A minibinder against a helix-turn-helix domain-containing protein from Treponema phagedenis

The starting design was a 65-residue helical minibinder that laid its first and third helices against the target, a helix-turn-helix domain-containing protein from Treponema phagedenis.

Target sequence: MFLTPCECAQIMSEIENKEVSVRKVYYLLESFELLAVKIGNSCKITIQELEEYYERRIRGVQELLENLPAILSVKEVADVFNVSQITIRRLIYKRNLNAYKIPGEREWNINKSDLKKFIERNETINN

Starting design: QEEEFRKFLRGLILFLVGKNRGELSEEEEKKIKAELLESLEKLISYYKNSESFRDFLEKAIKILQ

This is the structural model for those sequences.
Amino acid sequence: MFLTPCECAQIMSEIENKEVSVRKVYYLLESFELLAVKIGNSCKITIQELEEYYERRIRGVQELLENLPAILSVKEVADVFNVSQITIRRLIYKRNLNAYKIPGEREWNINKSDLKKFIERNETINN
Amino acid sequence: QEEEFRKFLRGLILFLVGKNRGELSEEEEKKIKAELLESLEKLISYYKNSESFRDFLEKAIKILQ
């Protein structure tokens, strides 16, 4: 079964419970995050490809987090995202990533649940 | 468990396509919703400790209401 980009955007909007524009669908096709087939002069998306798209997004976050401790350090979070610790500290200071300090200690602690919320929020924004 | 999630996701997508194209009768829509809800309840039990799967499945509940 094949979907037009317009139909695909409508289905994605319903699944994500927020607007997904047709322009967003074309962006995903151009970036190869969503794969299409050419049928005649038109670009179509299979049901199977849309299923795999959501599985990769949902499973990817789950697999990334499964082996992490319940509480992470700034270094551990930086390693997860492959970025500098300074970058993580900026996210904490800007309150984009929730973190806390134990009284009397200098180090930030990040709950895995807050990290998961951050990842899920940014996956949506980046698309 | 992985196969059950894929099966549910495919079923949900097919339901939404049929509904949006106007290809489902009222009776068919009601039957398919009931089948998907039954599958969804099973998945919630399997993934109760997975926040990402739970968030997705809760959105699916809103669709199937």

Helix 1 presented a hydrophobic stripe, flanked by arginines that paired with target Glu7, Glu51 and Glu55. Helix 3 rested phenylalanines on target Ile15, Ile58 and Arg59. All structures and shifts in binding described here were computed, and none was checked by experiment. Each round was built on and compared with the best design so far, the incumbent.

Round 1 tried Phe56Leu in helix 3, where the ring lay against target Ile15 and Ile58. Predicted binding was greatly reduced. The complex could not be placed reliably, so the new contacts were unknown, but leucine may have been too small to fill the space between the isoleucines.

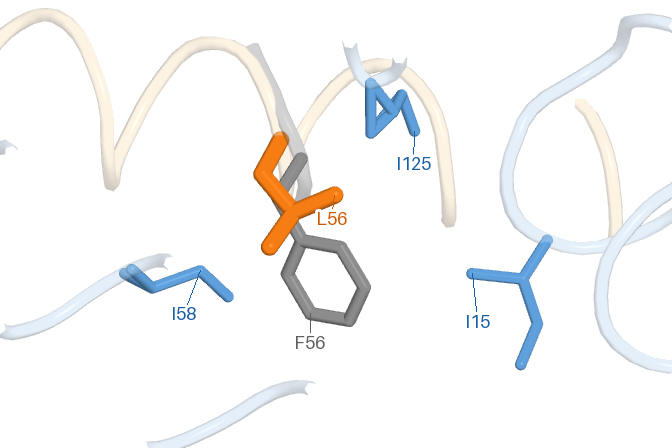
Phe56Leu near target Ile15 and Ile58, with the old side chain gray, the new one orange and target residues blue. The close-ups each come from a single predicted structure, whose polar contacts are dashed; the text goes by what most predictions agree on, which may be fewer bonds.

Round 2 made Ile13Leu in helix 1, at a residue touching target Ile47, Leu50 and Glu51. The design ranked better and became the incumbent. Leucine kept the same partners, while binder Ile63 gained target Ile15, and binder Leu14 and Leu16 lost target Ile47 and Glu14, respectively. The different branching may have let the helices settle more comfortably.

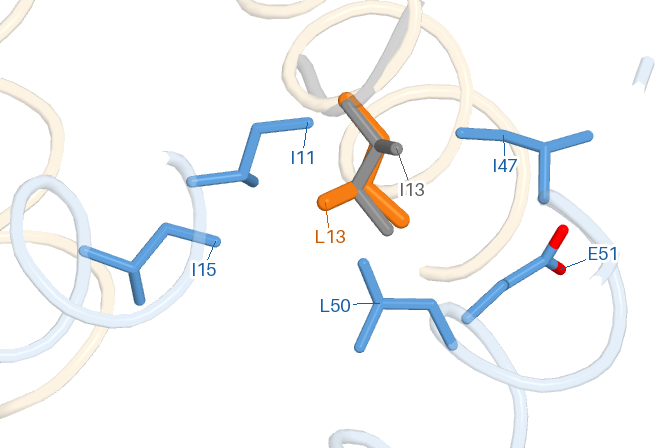
Ile13Leu beside target Ile47, Leu50 and Glu51.

Round 3 combined Lys19Arg + Asn20Asp + Phe56Leu. Lys19 had grazed target Glu14, Asn20 had hydrogen-bonded to it and touched Gln10, and Phe56 had spanned Ile15 and Ile58. The set ranked far worse. Arg19 formed a salt bridge with target Glu14, but Asp20 put a negative charge beside it, and Leu56 reached only Ile58. Repulsion may have added to the cost already seen for Leu56 alone.

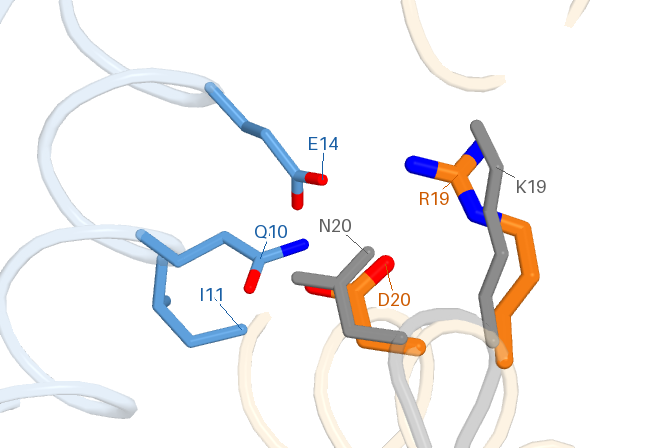
Asn20Asp and Lys19Arg near target Gln10, Ile11 and Glu14.

In round 4, Arg6Tyr + Arg21His + Asp55Trp replaced residues that formed salt bridges with target Glu55, Glu7 and Lys116, respectively. This was predicted to weaken binding greatly. No dependable arrangement of the complex emerged. Losing the charge pairs was a plausible cause, though no single replacement could be blamed.

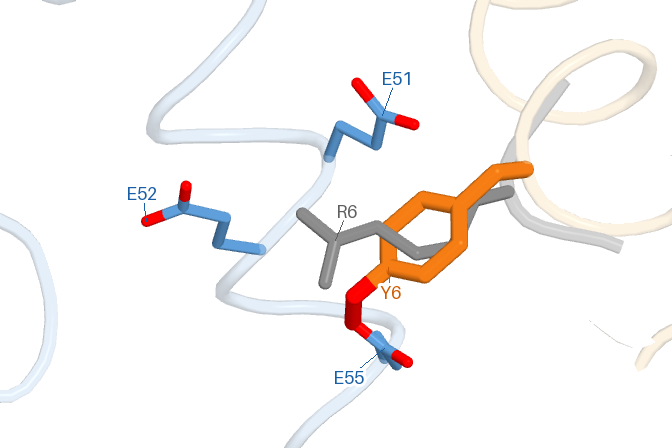
Arg6Tyr facing target Glu51, Glu52 and Glu55.

Round 5 introduced Glu51Tyr + Phe53Gly in helix 3. Binder Glu51 had contacted target Lys116, including through a backbone hydrogen bond, and Phe53 had covered target Ile58 and Arg59. Predicted binding was reduced. Tyr51 touched target Ile119 and Glu120 and bonded to their backbone, while Gly53 scarcely reached Ile58. The missing ring and glycine's tendency to loosen helices probably outweighed any gain.

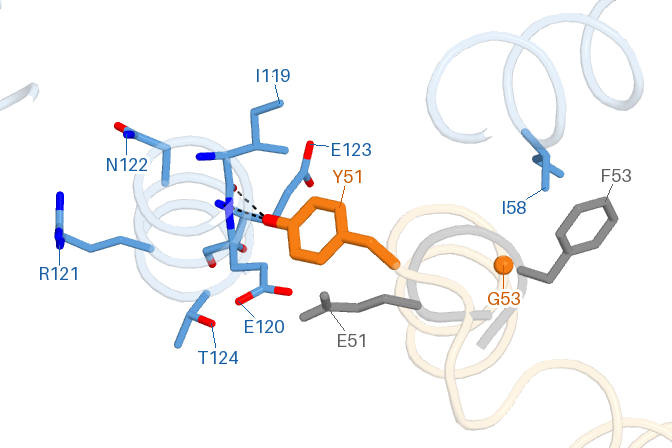
Glu51Tyr and Phe53Gly with target Ile58, Ile119 and Glu120.

Round 6 tested Ile63His, at a helix 3 residue resting on target Ile15. It ranked far worse. Histidine lay against target Glu14 instead and bonded to its backbone. Elsewhere, binder Glu51 gained a salt bridge with target Lys116, and binder Arg6 lost its packing against target Glu55. The new polar contacts apparently could not substitute for a hydrophobic side chain over Ile15.

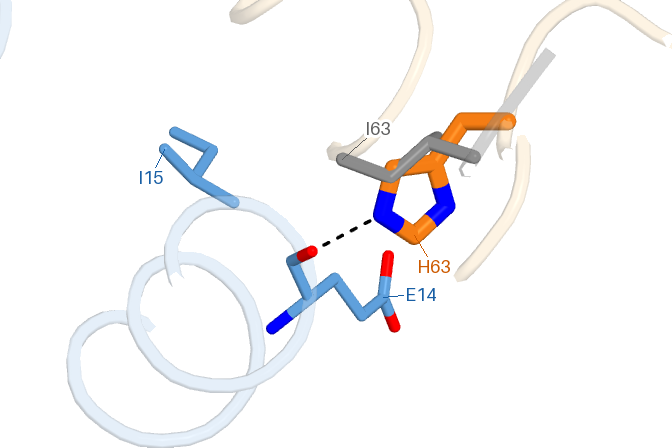
Ile63His next to target Glu14 and Ile15.

Round 7 made Leu14Met + Leu16Ile + Val17Leu. On the target, Leu14 had touched Met1, Leu16 had touched Ile11 and Ile15, and Val17 had met Met1, Leu3 and Ile11. Predicted binding was essentially unchanged, and the incumbent stayed. Those contacts persisted, with Met14 adding target Ile47 and Ile16 adding Glu14. This patch seemed to accept several hydrophobic shapes.

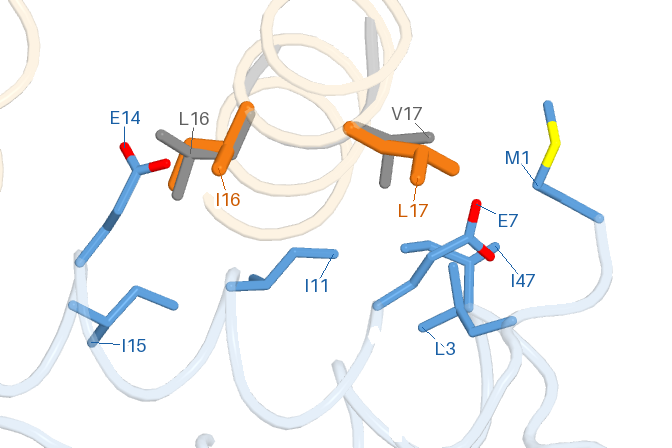
Val17Leu and Leu16Ile among target Met1, Leu3, Ile11 and Ile15.

Round 8 paired Ser50Met + Lys59Arg. Ser50, in the loop before helix 3, had hydrogen-bonded to target Gln62, and Lys59 had brushed target Ile15 and Glu16. Predicted binding improved, and both replacements were carried forward. Met50 lay against Gln62, which gained backbone hydrogen bonds with binder Glu51 and Ser52. Binder Arg59 only skimmed target Ile15, Glu16 and Glu120. A closer fit around Gln62 was a plausible explanation, although neither replacement was tested alone.

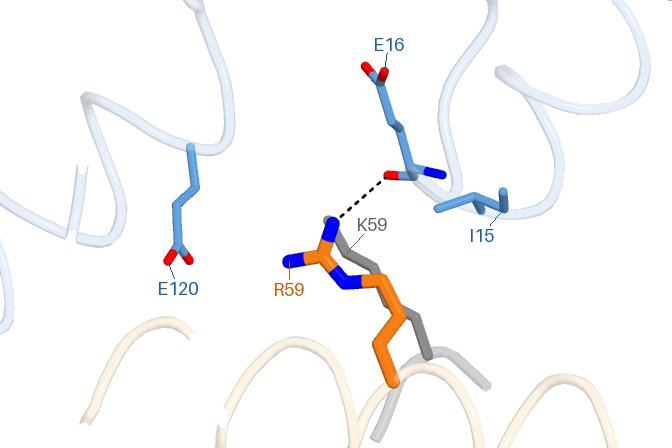
Lys59Arg near target Ile15, Glu16 and Glu120.

Round 9 applied Phe56Val to the ring between target Ile15 and Ile58. The replacement was predicted to weaken binding sharply, and it left no trustworthy model of the complex. As with leucine, a smaller aliphatic side chain probably could not fill the ring's space.

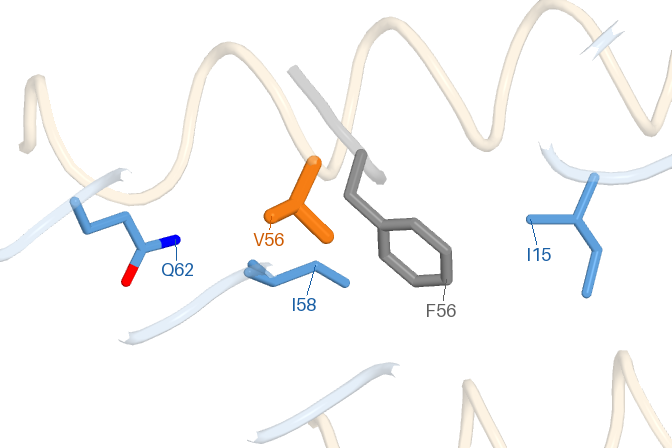
Phe56Val with target Ile15, Ile58 and Gln62.

Round 10 tried Leu9Phe + Arg10Pro + Leu16Met. Leu9 had sat against target Glu51, Tyr54 and Glu55, Arg10 had paired with target Glu51, and Leu16 had touched Ile11 and Ile15. The design ranked far worse, and its placement was uncertain. Proline was a natural suspect because it removes the charge and disrupts helices, but crowding by Phe9 was also possible.

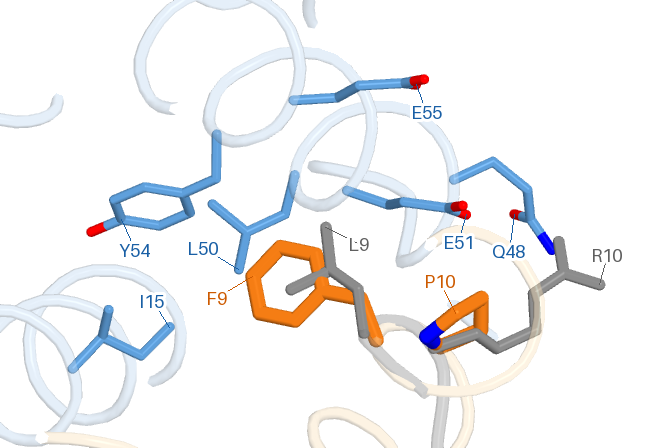
Leu9Phe and Arg10Pro opposite target Glu51, Tyr54 and Glu55.

Round 11 made Lys62Arg, at a helix 3 position with no lasting target contact. It ranked about level and was not kept. Arginine likewise found no steady partner, which probably explained the indifference, although binder Asp55 lost its packing against target Lys116.

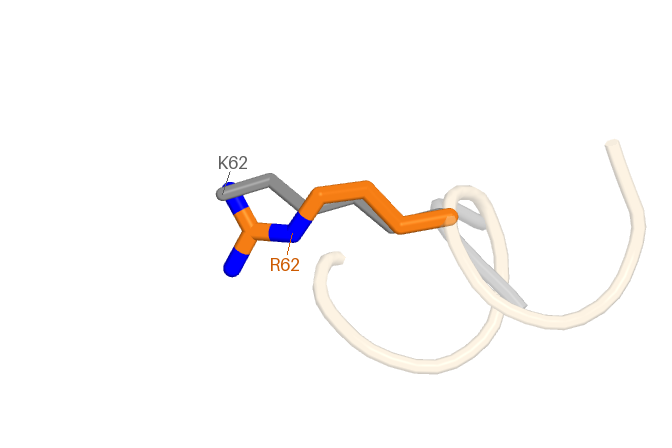
Lys62Arg, with no target residue near enough to be drawn.

Round 12 combined Glu2Met + Ser52Ala. Glu2 had paired with target Arg59 while lying near the like charge of Glu55. Ser52 had touched target Val61 and Gln62 and hydrogen-bonded to Gln62 and the Ile58 backbone. Predicted binding was about the same, so the incumbent remained. Met2 made only glancing contact, and Ala52 kept the packing and its own backbone bond to Gln62. Binder Phe56 and Asp55 lost packing against target Ile15 and Lys116, respectively. The Glu2 salt bridge and the serine hydroxyl appeared dispensable.

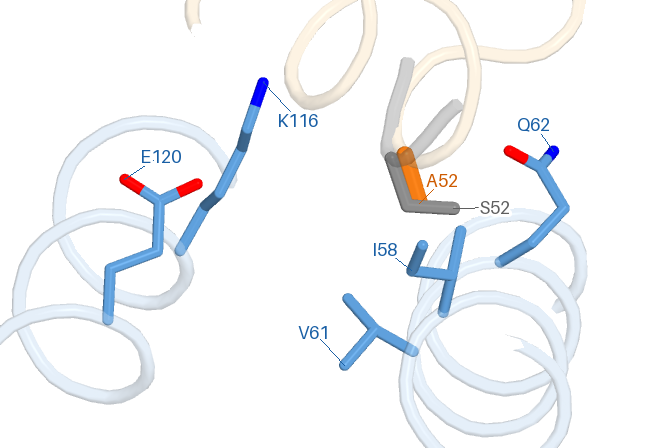
Ser52Ala beside target Ile58, Val61 and Gln62.

In round 13, Met50Phe + Glu51Asp + Ser52Tyr altered the stretch that held target Gln62 and also contacted Ile58, Val61 and Lys116. Predicted binding was greatly reduced. Phe50 stayed on Gln62 and Tyr52 reached target Glu120 and Glu123, but position 51 lost its backbone bonds to Gln62 and Lys116. The bulky rings may have displaced the start of helix 3.

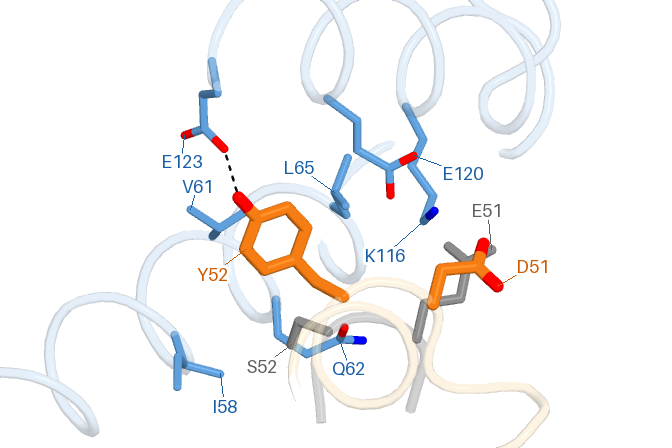
Ser52Tyr and Glu51Asp near target Val61, Gln62, Lys116, Glu120 and Glu123.

Round 14 tested Arg6Lys + Glu51Lys + Phe56Tyr. Arg6 had paired with target Glu51 and Glu55, binder Glu51 had bonded through its backbone to target Gln62 and Lys116, and Phe56 had touched Ile15 and Ile58. The combination ranked far worse. Lys6 kept only Glu55, Lys51 had no stable partner, Tyr56 kept only Ile58, and binder Ser52 lost part of its hold on target Val61 and Gln62. A positive charge near target Lys116 and a hydroxyl in a hydrophobic site could both have contributed.

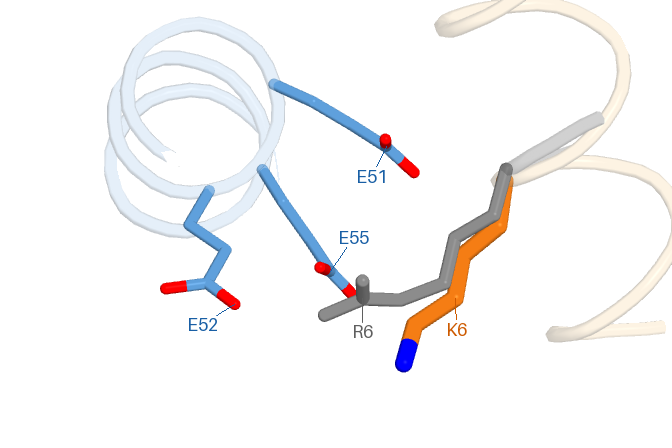
Arg6Lys facing target Glu51, Glu52 and Glu55.

Round 15 made Leu16Val + Ser52Val + Phe53Tyr. On the target, Leu16 had touched Ile11 and Ile15, Ser52 had contacted Ile58, Val61 and Gln62, and Phe53 had covered Ile58, Arg59 and Gln62. The set was predicted to strengthen binding and became the incumbent. Val52 nestled among target Ile58, Val61, Gln62 and Lys116, Tyr53 kept the ring's partners, and Val16 traded Ile15 for Glu14. Binder Leu12 and Leu13 now reached target Ile15, and Leu14 regained Ile47, though the Glu2 salt bridge and Asp55 packing were lost. Broader hydrophobic contact probably helped, but the credit could not be divided.

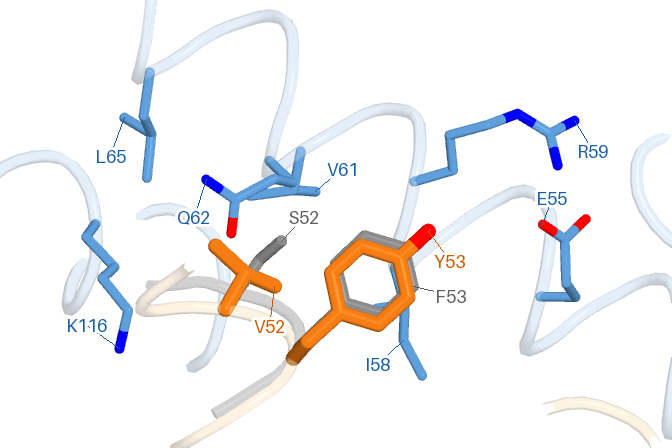
Ser52Val and Phe53Tyr with target Ile58, Arg59, Val61, Gln62 and Lys116.

Round 16 introduced Arg10Asn + Asn20Leu + Tyr53Ala. Arg10 had paired with target Glu51, Asn20 had bonded to target Glu14, and Tyr53 had covered target Ile58, Arg59 and Gln62. Predicted binding was much reduced. Asn10 made a hydrogen bond in place of the salt bridge, Leu20 lay on target Glu7, Gln10 and Ile11, and Ala53 hardly reached the target. Losing the ring and the glutamate interactions probably cost more than the new packing and a restored Glu2 salt bridge returned.

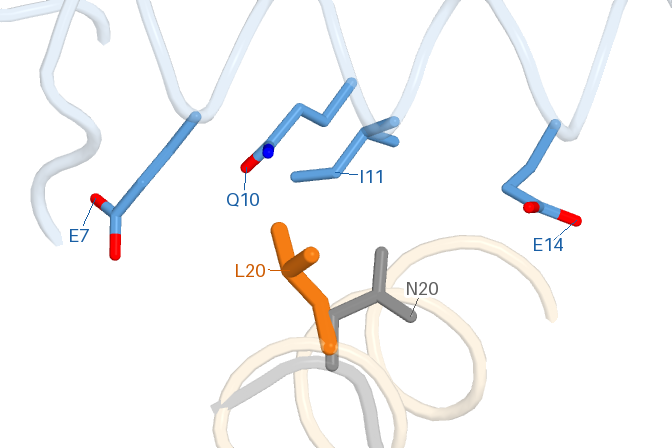
Asn20Leu among target Glu7, Gln10, Ile11 and Glu14.

Round 17 tried Leu13Ile + Asn20Lys + Arg59Lys. Leu13 had touched target Ile15, Ile47, Leu50 and Glu51, Asn20 had bonded to Glu14, and binder Arg59 had grazed Ile15 and Glu16. Predicted binding was roughly unchanged, and the incumbent held. Lys20 formed a salt bridge with target Glu14 and touched Gln10 and Ile11, while binder positions 12, 13 and 59 lost Ile15. The gain and loss may have cancelled.

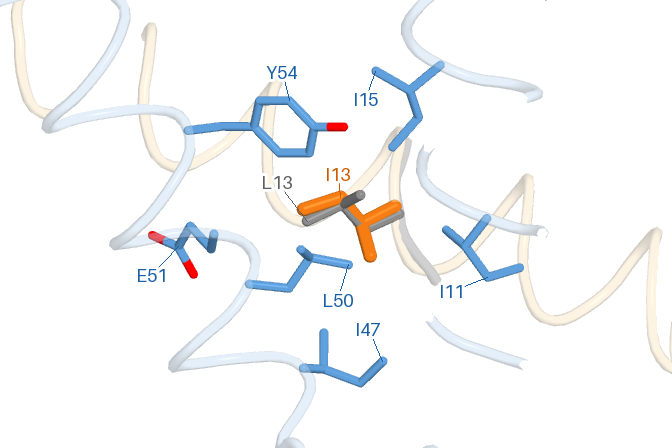
Leu13Ile beside target Ile15, Ile47, Leu50 and Glu51.

Round 18 combined Glu51Asp + Val52Gly + Tyr53Phe. The old residues had all contacted target Gln62, with binder Glu51 also on Lys116, Val52 on Ile58, Val61 and Lys116, and Tyr53 on target Ile58 and Arg59. The design ranked worse. Asp51 and Phe53 kept their partners, whereas Gly52 retained only a backbone bond to Gln62. Lost packing and a more flexible helix start were likely causes.

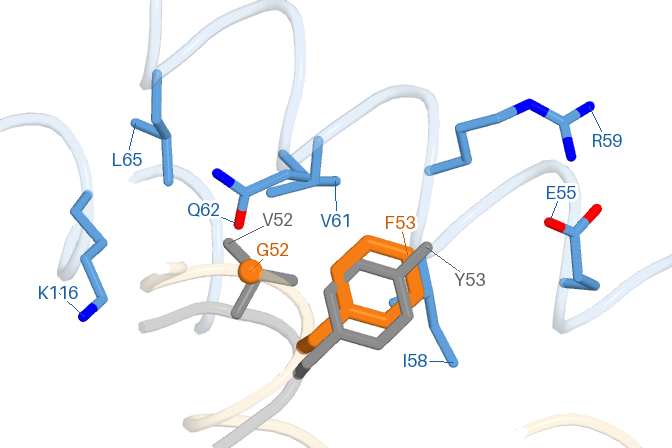
Val52Gly and Tyr53Phe near target Ile58, Arg59, Val61 and Gln62.

Round 19 repeated Lys62Arg on the newer incumbent, where the lysine still lacked a steady target partner. Predicted binding was again about unchanged, and the replacement was dropped. Arginine merely brushed target Asn17, probably too lightly to matter.

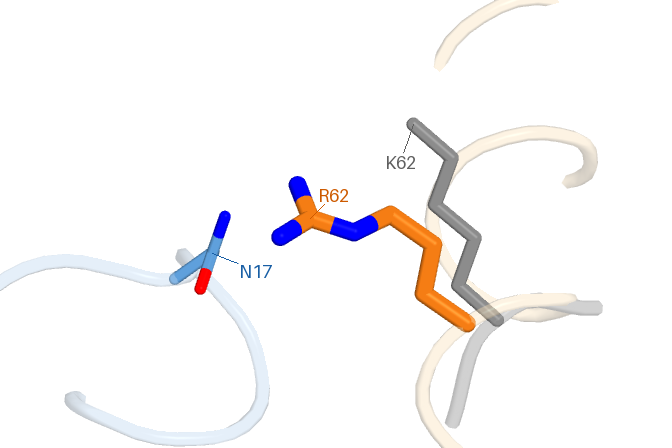
Lys62Arg near target Asn17.

The best design overall came from round 15. It carried Ile13Leu + Leu16Val + Ser50Met + Ser52Val + Phe53Tyr + Lys59Arg, ranked far better than the start and had a confidently predicted interface.

Final design: QEEEFRKFLRGLLLFVVGKNRGELSEEEEKKIKAELLESLEKLISYYKNMEVYRDFLERAIKILQ

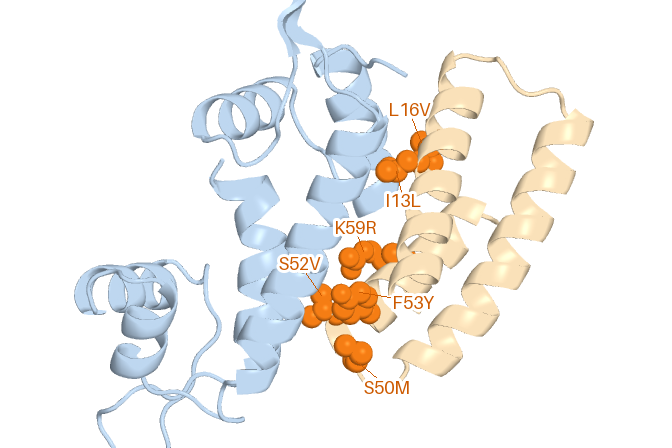
The final complex, with the target pale blue, the binder pale orange and side chains that differ from the start as orange spheres.

The predictions favored a binder that covered target Ile11, Ile15, Ile47 and Ile58 with well-fitted hydrophobic side chains. Helix 1 supplied Phe5, Leu9, Leu12 and Leu13, with some freedom of shape at positions 14, 16 and 17. In helix 3, single replacements gave the clearest support to Phe56 and Ile63. Combined replacements pointed to an aromatic ring at 53 and a compact side chain such as valine at 52, with Met50 and the adjoining backbone held against target Gln62.

Around that core, the favored designs kept Arg6, Arg10 and Arg21 opposite target glutamates, a hydrogen-bond donor or positive charge at 20 for target Glu14, and acidic residues at 51 and 55 near target Lys116. Binder positions 2 and 62 seemed tolerant. The predictions argued against smaller aliphatic residues at 56 and histidine at 63. Less directly, they disfavored proline within helix 1, glycine at 52 or 53, added bulky rings at 50 and 52, and like charges beside target Glu14 or Lys116.